The target is an NTF2 domain-containing protein from Ecdysozoa.

Target sequence: MNFNPNFEEIGNAFIQHYYSKFDVQDPAARSSGLSDLYDPMNSYMTFEGVQVKGRDSILQKFAALPFRMIQRAITKTDCQPLPDGSILVAVIGQLKVVSFSF

Starting nanobody, numbered sequentially along the chain: EVQLVESGGGLVQTGGSLRLSCTASGSISGFNILGWYRQVPGTQYELVAGITSDGETNYEDSVKGRFTISRDNAKNTLYLQMNSLKPEDTGMYYCAGINFFKLTISWGQGTQVTVSS

Structure prediction before any mutation:
Amino acid sequence: MNFNPNFEEIGNAFIQHYYSKFDVQDPAARSSGLSDLYDPMNSYMTFEGVQVKGRDSILQKFAALPFRMIQRAITKTDCQPLPDGSILVAVIGQLKVVSFSF
Amino acid sequence: EVQLVESGGGLVQTGGSLRLSCTASGSISGFNILGWYRQVPGTQYELVAGITSDGETNYEDSVKGRFTISRDNAKNTLYLQMNSLKPEDTGMYYCAGINFFKLTISWGQGTQVTVSS
């Protein structure tokens, strides 16, 4: 067992960083800012029930989202250390988006 | 392991200013985030300000407009300019560097900031 004793600080900092890259107006900036946070082959992302695998596919999905303004209110960030030294983070909150059509 | 050493704390009157420095024993470019945390005794650590490797900053709401975080990669130094200080800013201030891929955090030893009325 190799639980990370700093799990809460690291997990909270990661979530703030992640959403600072996601909640930008420019879809290209979103994609480029998130790139190094996903594994090339083994990251998965599910959006509206549709699962996407791998960094490039995930970033293409994010670049294609029609979100022009994102307002996020995080209610709770809950960090859990895992036995392999990794950190599982659950985030609950409210999201308001403004989209452009064509 | 990169070691972090803070300086610049002290006693200051309400409305005054302090500049904190955090000097690293090695390159700070390997951290995904550098930040300043503060703790009032009996409370949890609170992130005051953070800065990413590409220069994006974030601040706790209570310090926005008063505090400015910056970094100088050539000097391996992180700064916190604290203006318009209030008694509620009193606490121990820690510099920290986080690597999200290694899941590590390097902490400084802390520097005391005391704001008197």
């Amino acid at each position: 067992m190799n639980f990370n004793p700093n799990f809460e600080e690291i997990g909270n900092a990661f979530i703030q960083h992640y959403y600072s890259k996601f909640d930008v107006q420019d879809p290209a900036a979103r994609s480029s800012g998130l790139s190094d946070l996903y594994d090339p082959m083994n990251s998965y992302m599910t959006f509206e029930g549709v699962q996407v695998k791998g960094r490039d596919s995930i970033l293409q999905k994010f670049a294609a989202l029609p979100f022009r303004m994102i307002q996020r209110a995080i209610t709770k960030t809950d960090c859990q250390p895992l036995p392999d030294g990794s950190i599982l983070v659950a985030v609950i909150g409210q999201l308001k988006v403004v989209s452009f059509s064509f | 392991e990169v070691q972090l050493v803070e300086s610049g704390g002290g006693l200051v009157q309400t409305g005054g200013s302090l500049r904190l420095s955090c000097t690293a024993s090695g390159s700070i470019s390997g951290f995904n985030i550098l930040g300043w945390y503060r703790q009032v005794p009996g409370t949890q650590y609170e992130l005051v300000a953070g800065i990413t490797s590409d220069g994006e900053t974030n601040y706790e709401d209570s310090v926005k407009g008063r505090f400015t975080i910056s970094r100088d990669n050539a000097k391996n130094t992180l700064y916190l300019q604290m203006n318009s200080l209030k008694p509620e800013d009193t606490g121990m201030y820690y510099c920290a560097g986080i690597n999200f891929f290694k899941l590590t955090i390097s902490w400084g030893q802390g520097t005391q900031v005391t704001v008197s009325s």

All structures and binding outcomes here are computational predictions, and none has been measured.

The first design is D54F+L103Q, and its predicted grip on the target loosens greatly. In the starting binder, Asp54 of CDR2 forms a salt bridge with target Lys21, while Leu103 of CDR3 rests against target Ser86 and Ile87 and makes a backbone hydrogen bond to target Asn4. The variant cannot be placed reliably. Losing either the charge pair or the nonpolar packing could be responsible, and the starting binder remains the parent sequence.

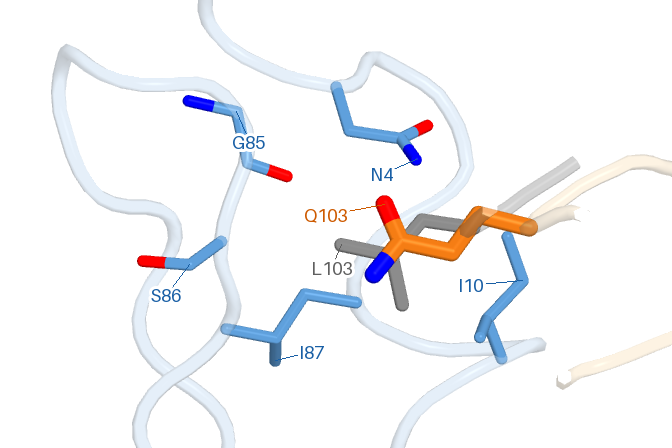
L103Q is shown with the old side chain in gray, the new one in orange, and target residues including Asn4, Ser86 and Ile87 in blue. Each close-up shows one of several predicted models, with close polar atoms joined by dashes; a bond that most other predictions lack is treated as absent in the text.

The binder bearing I33V+F100Y is predicted to engage the target about as tightly as the parent sequence does. Binder residue 33 shifts from target His17 to Ala13. Binder Phe100 lies against target Ala13, Phe14 and His17, whereas tyrosine gives up Ala13 and adds a hydrogen bond to His17. Elsewhere, binder Glu56 loses its salt bridge to target Lys21. Gains and losses may cancel, and neither replacement is kept.

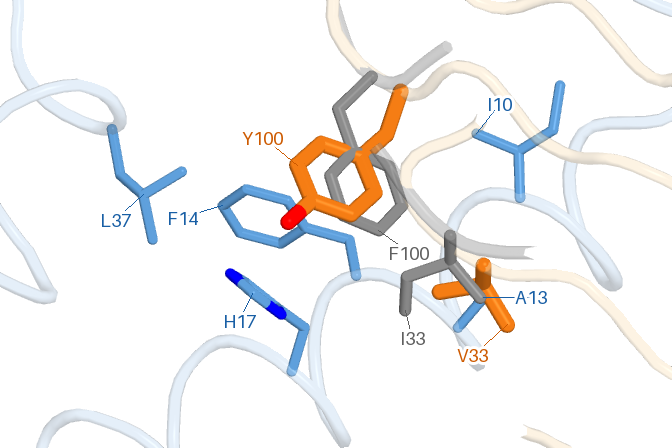
I33V and F100Y are shown with target Ala13, Phe14 and His17.

With E56Q+I98H, predicted binding weakens sharply, and the pair is dropped. Glutamine removes the charge that pairs binder Glu56 with target Lys21, and histidine puts a polar ring where binder Ile98 meets target Ile10. Either could be costly, but no dependable arrangement of the complex emerges to show how.

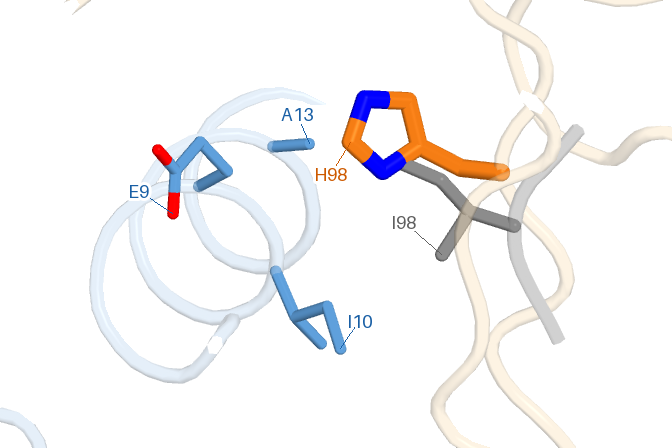
I98H is shown beside target Glu9, Ile10 and Ala13.

With S29L+T52D in place, the binder is expected to bind the target better. Binder residue 29, in CDR1, makes no lasting contact as serine or leucine. In CDR2, Asp52 keeps the contact that threonine has with target His17 and adds a salt bridge to target Lys21. That charge pair is the likelier explanation, although the replacements are not tested separately. This design becomes the parent sequence.

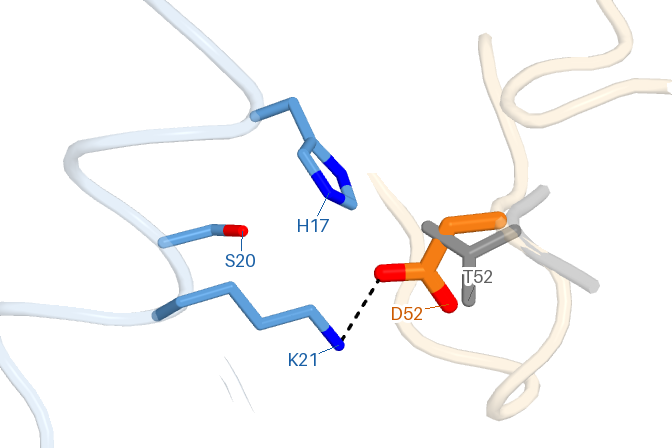
T52D is shown with target His17, Ser20 and Lys21.

For F100I+I105P, the computed verdict is strongly detrimental. In the parent's CDR3, Phe100 covers target Ala13, Phe14 and His17, and Ile105 touches target Asn6 and Ile10. The variant has no trustworthy docked position and is discarded. Isoleucine lacks the broad aromatic face, and proline restricts the backbone, so either might unseat the loop.

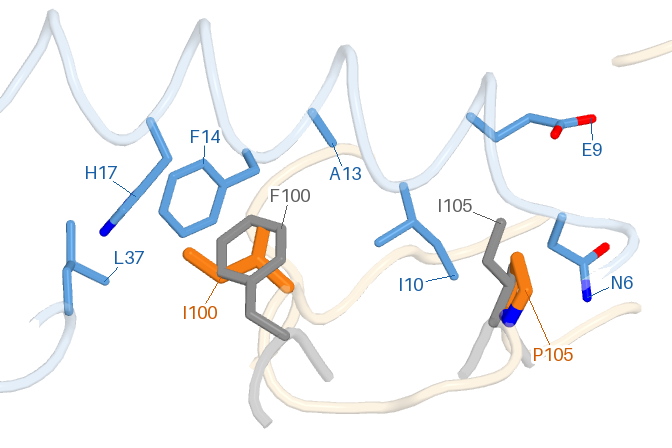
F100I and I105P are shown with target Asn6, Ile10, Ala13, Phe14 and His17.

Once I33V alone is added to the parent sequence, predicted affinity is higher. Valine in CDR1 touches target His17 just as isoleucine does, so the contacts do not explain the gain. A slightly smaller branched side chain may simply fit more comfortably. Val33 is carried forward.

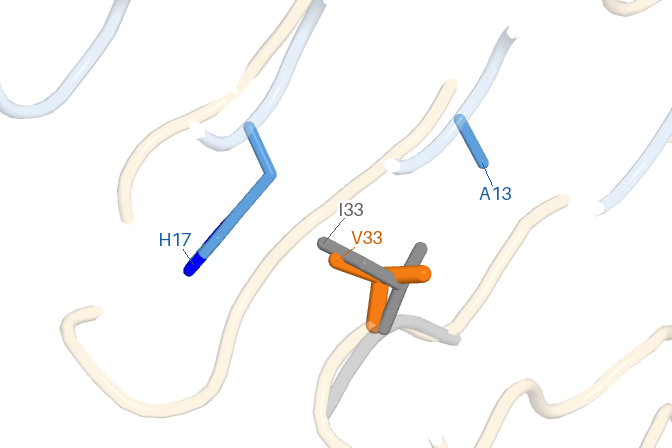
I33V is shown next to target Ala13 and His17.

The modelled grip of the S53N+E56T variant tightens. Binder residue 53 has no stable contact before or after. Binder Glu56 by now only grazes target Lys21, whereas Thr56 hydrogen-bonds to it. The binder's framework also joins in: Tyr37 lies against target Glu9 and hydrogen-bonds to its backbone, and Leu47 meets target Ala13. With binder Asp52 and Asp54 already near the lysine, a short neutral partner may allow closer seating. Both replacements enter the parent sequence.

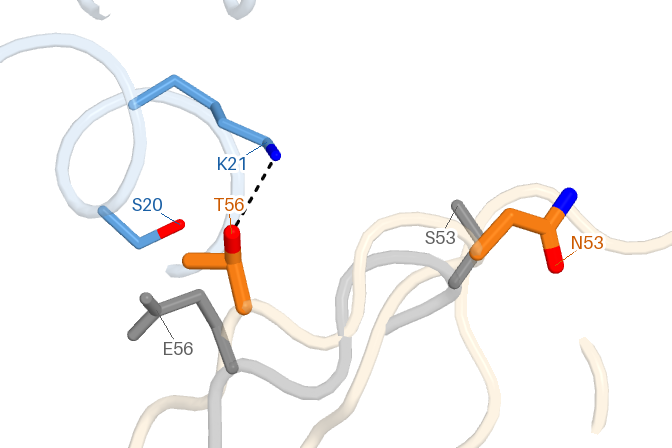
S53N and E56T are shown with target Ser20 and Lys21.

The binder bearing D52E+F100Y is predicted to engage the target less tightly than the parent sequence does. Both new side chains hydrogen-bond to target His17, but binder residue 52 loses its salt bridge to target Lys21, and residue 100 leaves target Ala13. The backbone hydrogen bond made by binder Tyr37 also disappears. The new bonds apparently fail to repay these losses, and the design is set aside.

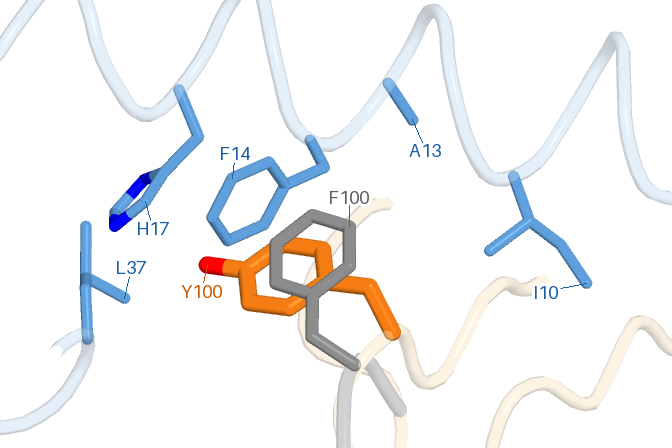
F100Y is shown among target Ala13, Phe14, His17 and Leu37.

With T56L+I105R, computed binding weakens. Binder Leu56 cannot supply the side-chain hydrogen bond to target Lys21 and leans on target Ser20 instead. Binder Arg105 leaves target Ile10, gaining a hydrogen bond to Asn6 and a salt bridge to Glu9, while binder Tyr37 and Leu47 lose their hold on target Glu9 and Ala13. An attractive new charge pair can thus accompany a net loss, and the parent sequence stands.

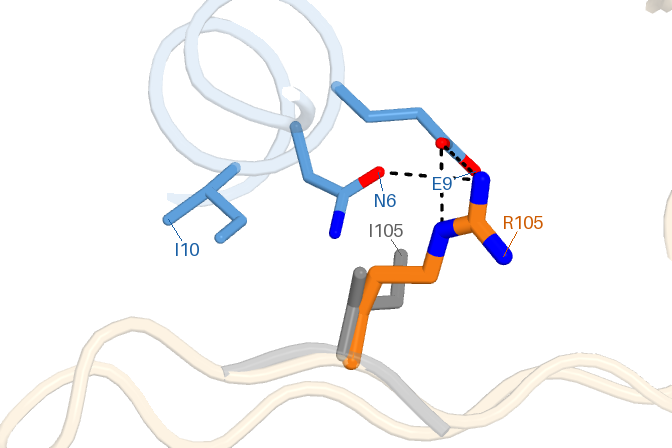
I105R is shown with target Asn6, Glu9 and Ile10.

With D52T+I105N in place, the binder is expected to bind far worse, and neither replacement is kept. Threonine cannot form the salt bridge to target Lys21, and asparagine puts a polar amide where binder Ile105 meets target Asn6 and Ile10. The complex cannot be modelled with confidence. Since the starting binder docks with Thr52, suspicion falls partly on Asn105, though its effect is not isolated.

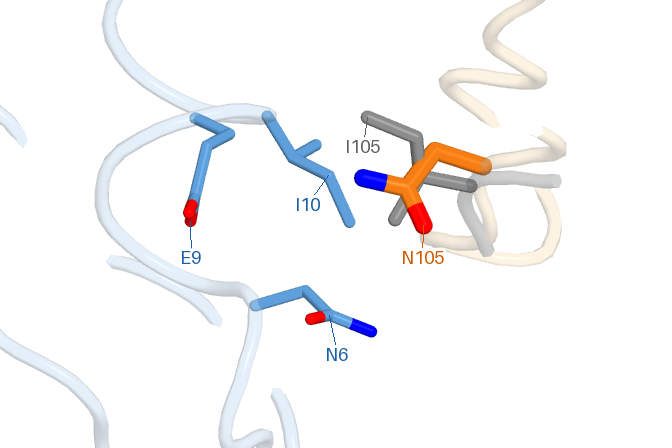
I105N is shown near target Asn6, Glu9 and Ile10.

For F101R+K102R, the computed verdict is inconsequential. Binder Phe101 rests on target Asp36, but arginine there finds no steady partner despite its opposite charge. Binder residue 102 makes no consistent contact as lysine or arginine. This part of CDR3 seems to contribute little, and the parent sequence is retained.

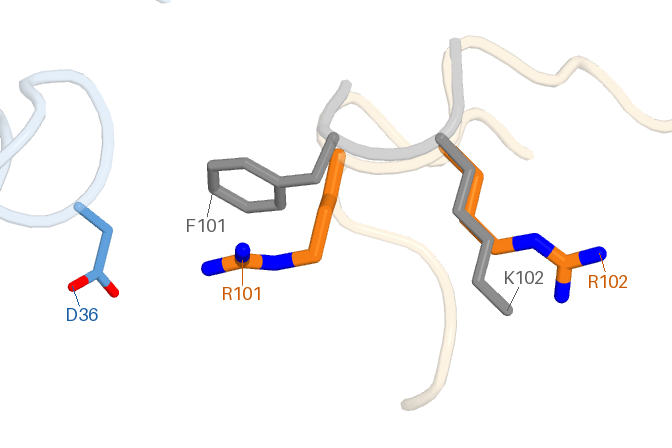
F101R and K102R are shown with target Asp36.

Once N58R+I98K is in the sequence, predicted affinity is lower. Binder Asn58 lies against target Gln16, whereas arginine only brushes target Ser20. Binder Lys98 trades isoleucine's contact with target Ile10 for one with Ala13 and a salt bridge to Glu9. Again a new charge pair with target Glu9 comes with lost contacts for binder Tyr37 and Leu47, perhaps because the binder shifts. The pair is dropped.

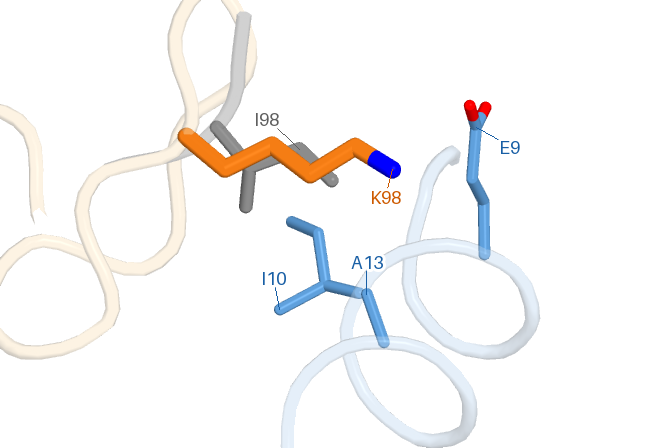
I98K is shown beside target Glu9, Ile10 and Ala13.

The modelled grip of the T56R variant loosens. Threonine's hydrogen bond to target Lys21 gives way to a positive charge close to that lysine, and binder Tyr37 and Leu47 part from target Glu9 and Ala13. Repulsion probably contributes. However, those framework contacts are also absent in designs with glutamate or leucine here, so size may matter too. The binder keeps Thr56.

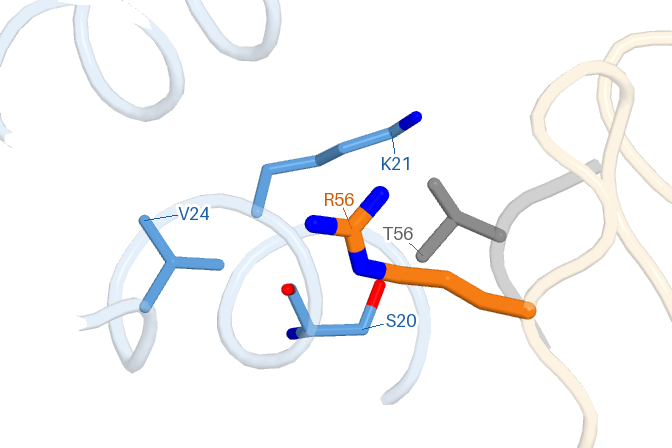
T56R is shown with target Ser20, Lys21 and Val24.

The binder bearing V33A+I98P is predicted to engage the target far less tightly than the parent sequence does. Binder Ala33 hardly reaches target His17, and Pro98 leaves target Ile10 and only skims Ala13. Binder Tyr37 and Thr56 lose their hydrogen bonds, although binder Gln44 gains one to target Glu8. Reduced packing and a constrained CDR3 backbone are both plausible causes, and the design is discarded.

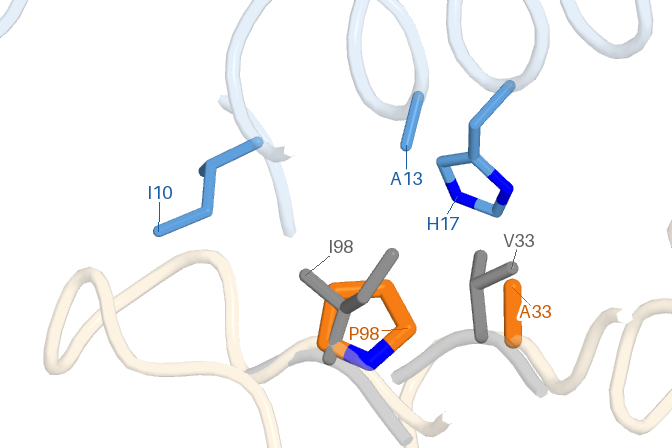
V33A and I98P are shown with target Ile10, Ala13 and His17.

With F100W, predicted binding weakens. Tryptophan still covers target Ala13, Phe14 and His17, but binder Val33, Asn58 and Ile105 lose touch with target His17, Gln16 and Ile10, respectively. The larger ring may prop the surfaces apart, and it is not adopted.

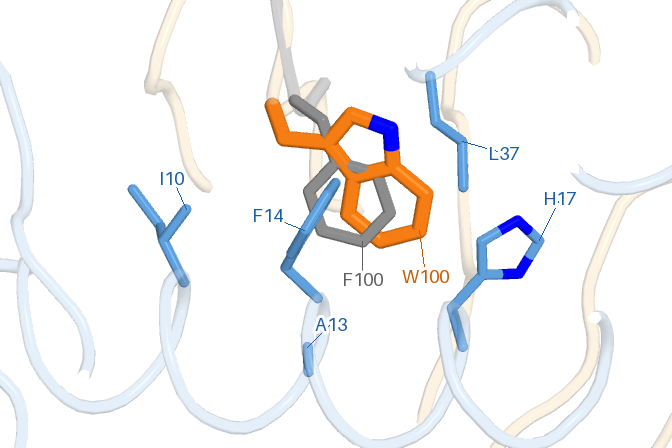
F100W is shown among target Ile10, Ala13, Phe14 and His17.

With F100N in place, the binder is expected to bind far worse. The small polar side chain still reaches target Phe14 but leaves Ala13 and His17. Taken with the tryptophan design, this suggests a site that needs a broad nonpolar face of about phenylalanine's size. Phe100 stays in the parent sequence.

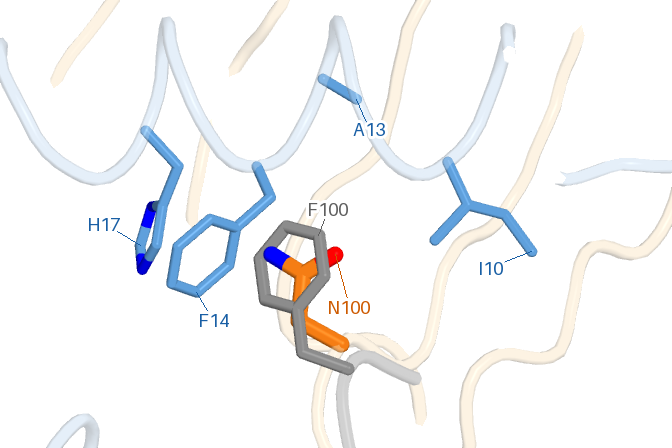
F100N is shown with target Ala13, Phe14 and His17.

For D52G+N58I, the computed verdict is strongly detrimental. Binder Ile58 preserves asparagine's contact with target Gln16, but Gly52 has no side chain to meet target His17 or pair with Lys21. The framework also loses contacts with target Glu9 and Ala13. Removing the aspartate is the more evident cause, though both replacements may contribute, and neither is kept.

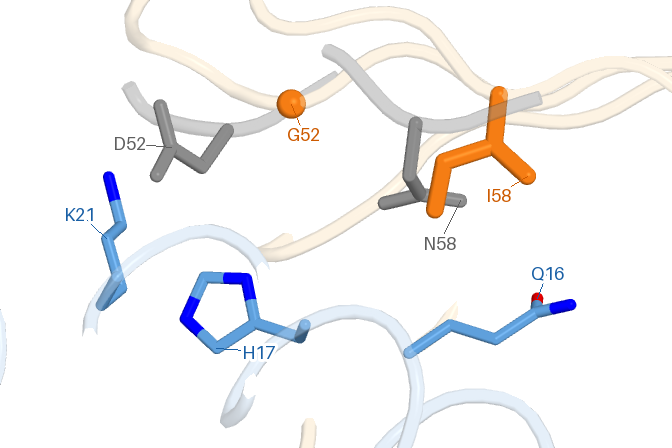
D52G and N58I are shown with target Gln16, His17 and Lys21.

Once F101R alone is in the sequence, predicted affinity is essentially unchanged. Arginine makes only glancing contact with target Asp36, where phenylalanine rests against it. This supports the inference that the ring adds little, and the parent sequence stays as it is.

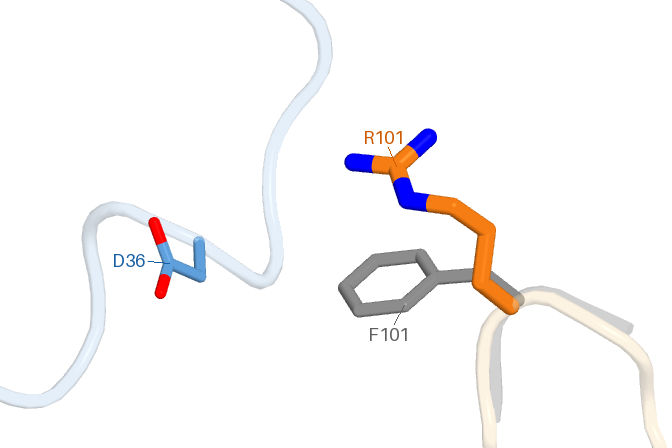
F101R is shown beside target Asp36.

The best design overall carries S29L+I33V+T52D+S53N+E56T. Its interface is modelled with confidence, and it is predicted to bind far better than the starting nanobody.

Final sequence: EVQLVESGGGLVQTGGSLRLSCTASGSILGFNVLGWYRQVPGTQYELVAGIDNDGTTNYEDSVKGRFTISRDNAKNTLYLQMNSLKPEDTGMYYCAGINFFKLTISWGQGTQVTVSS

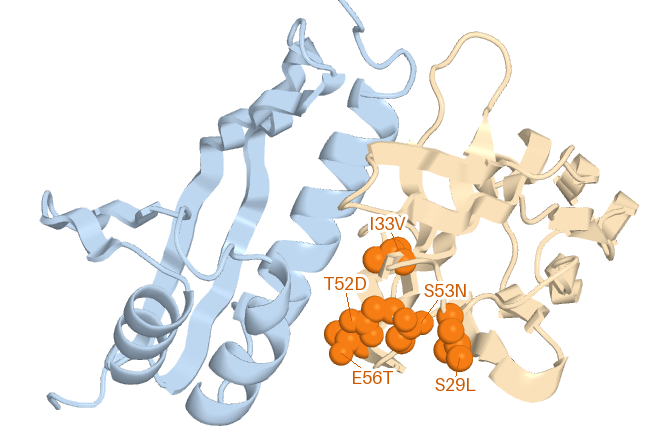
The final complex is shown with the target in pale blue, the binder in pale orange, and side chains that differ from the start as orange spheres.

The predictions favor a binder that lays nonpolar CDR3 side chains along the target's helical face. Binder Phe100 has the clearest support, covering target Ala13, Phe14 and His17. Binder Ile98 and Ile105 meet target Ile10, and Leu103 meets target Ile87, though their importance is inferred only from paired replacements. In CDR1, valine at position 33 is preferred to isoleucine against target His17, while binder position 101 tolerates either phenylalanine or arginine.

Around target Lys21, the predictions favor short acidic or polar CDR2 side chains: Asp52 and Asp54 for salt bridges and Thr56 for a hydrogen bond. They also favor keeping binder Tyr37 and Leu47 seated on target Glu9 and Ala13. They argue against a positive charge near target Lys21, a bulkier ring or small polar residue at binder position 100, and, less certainly, proline, polar or charged residues at binder positions 98 and 105.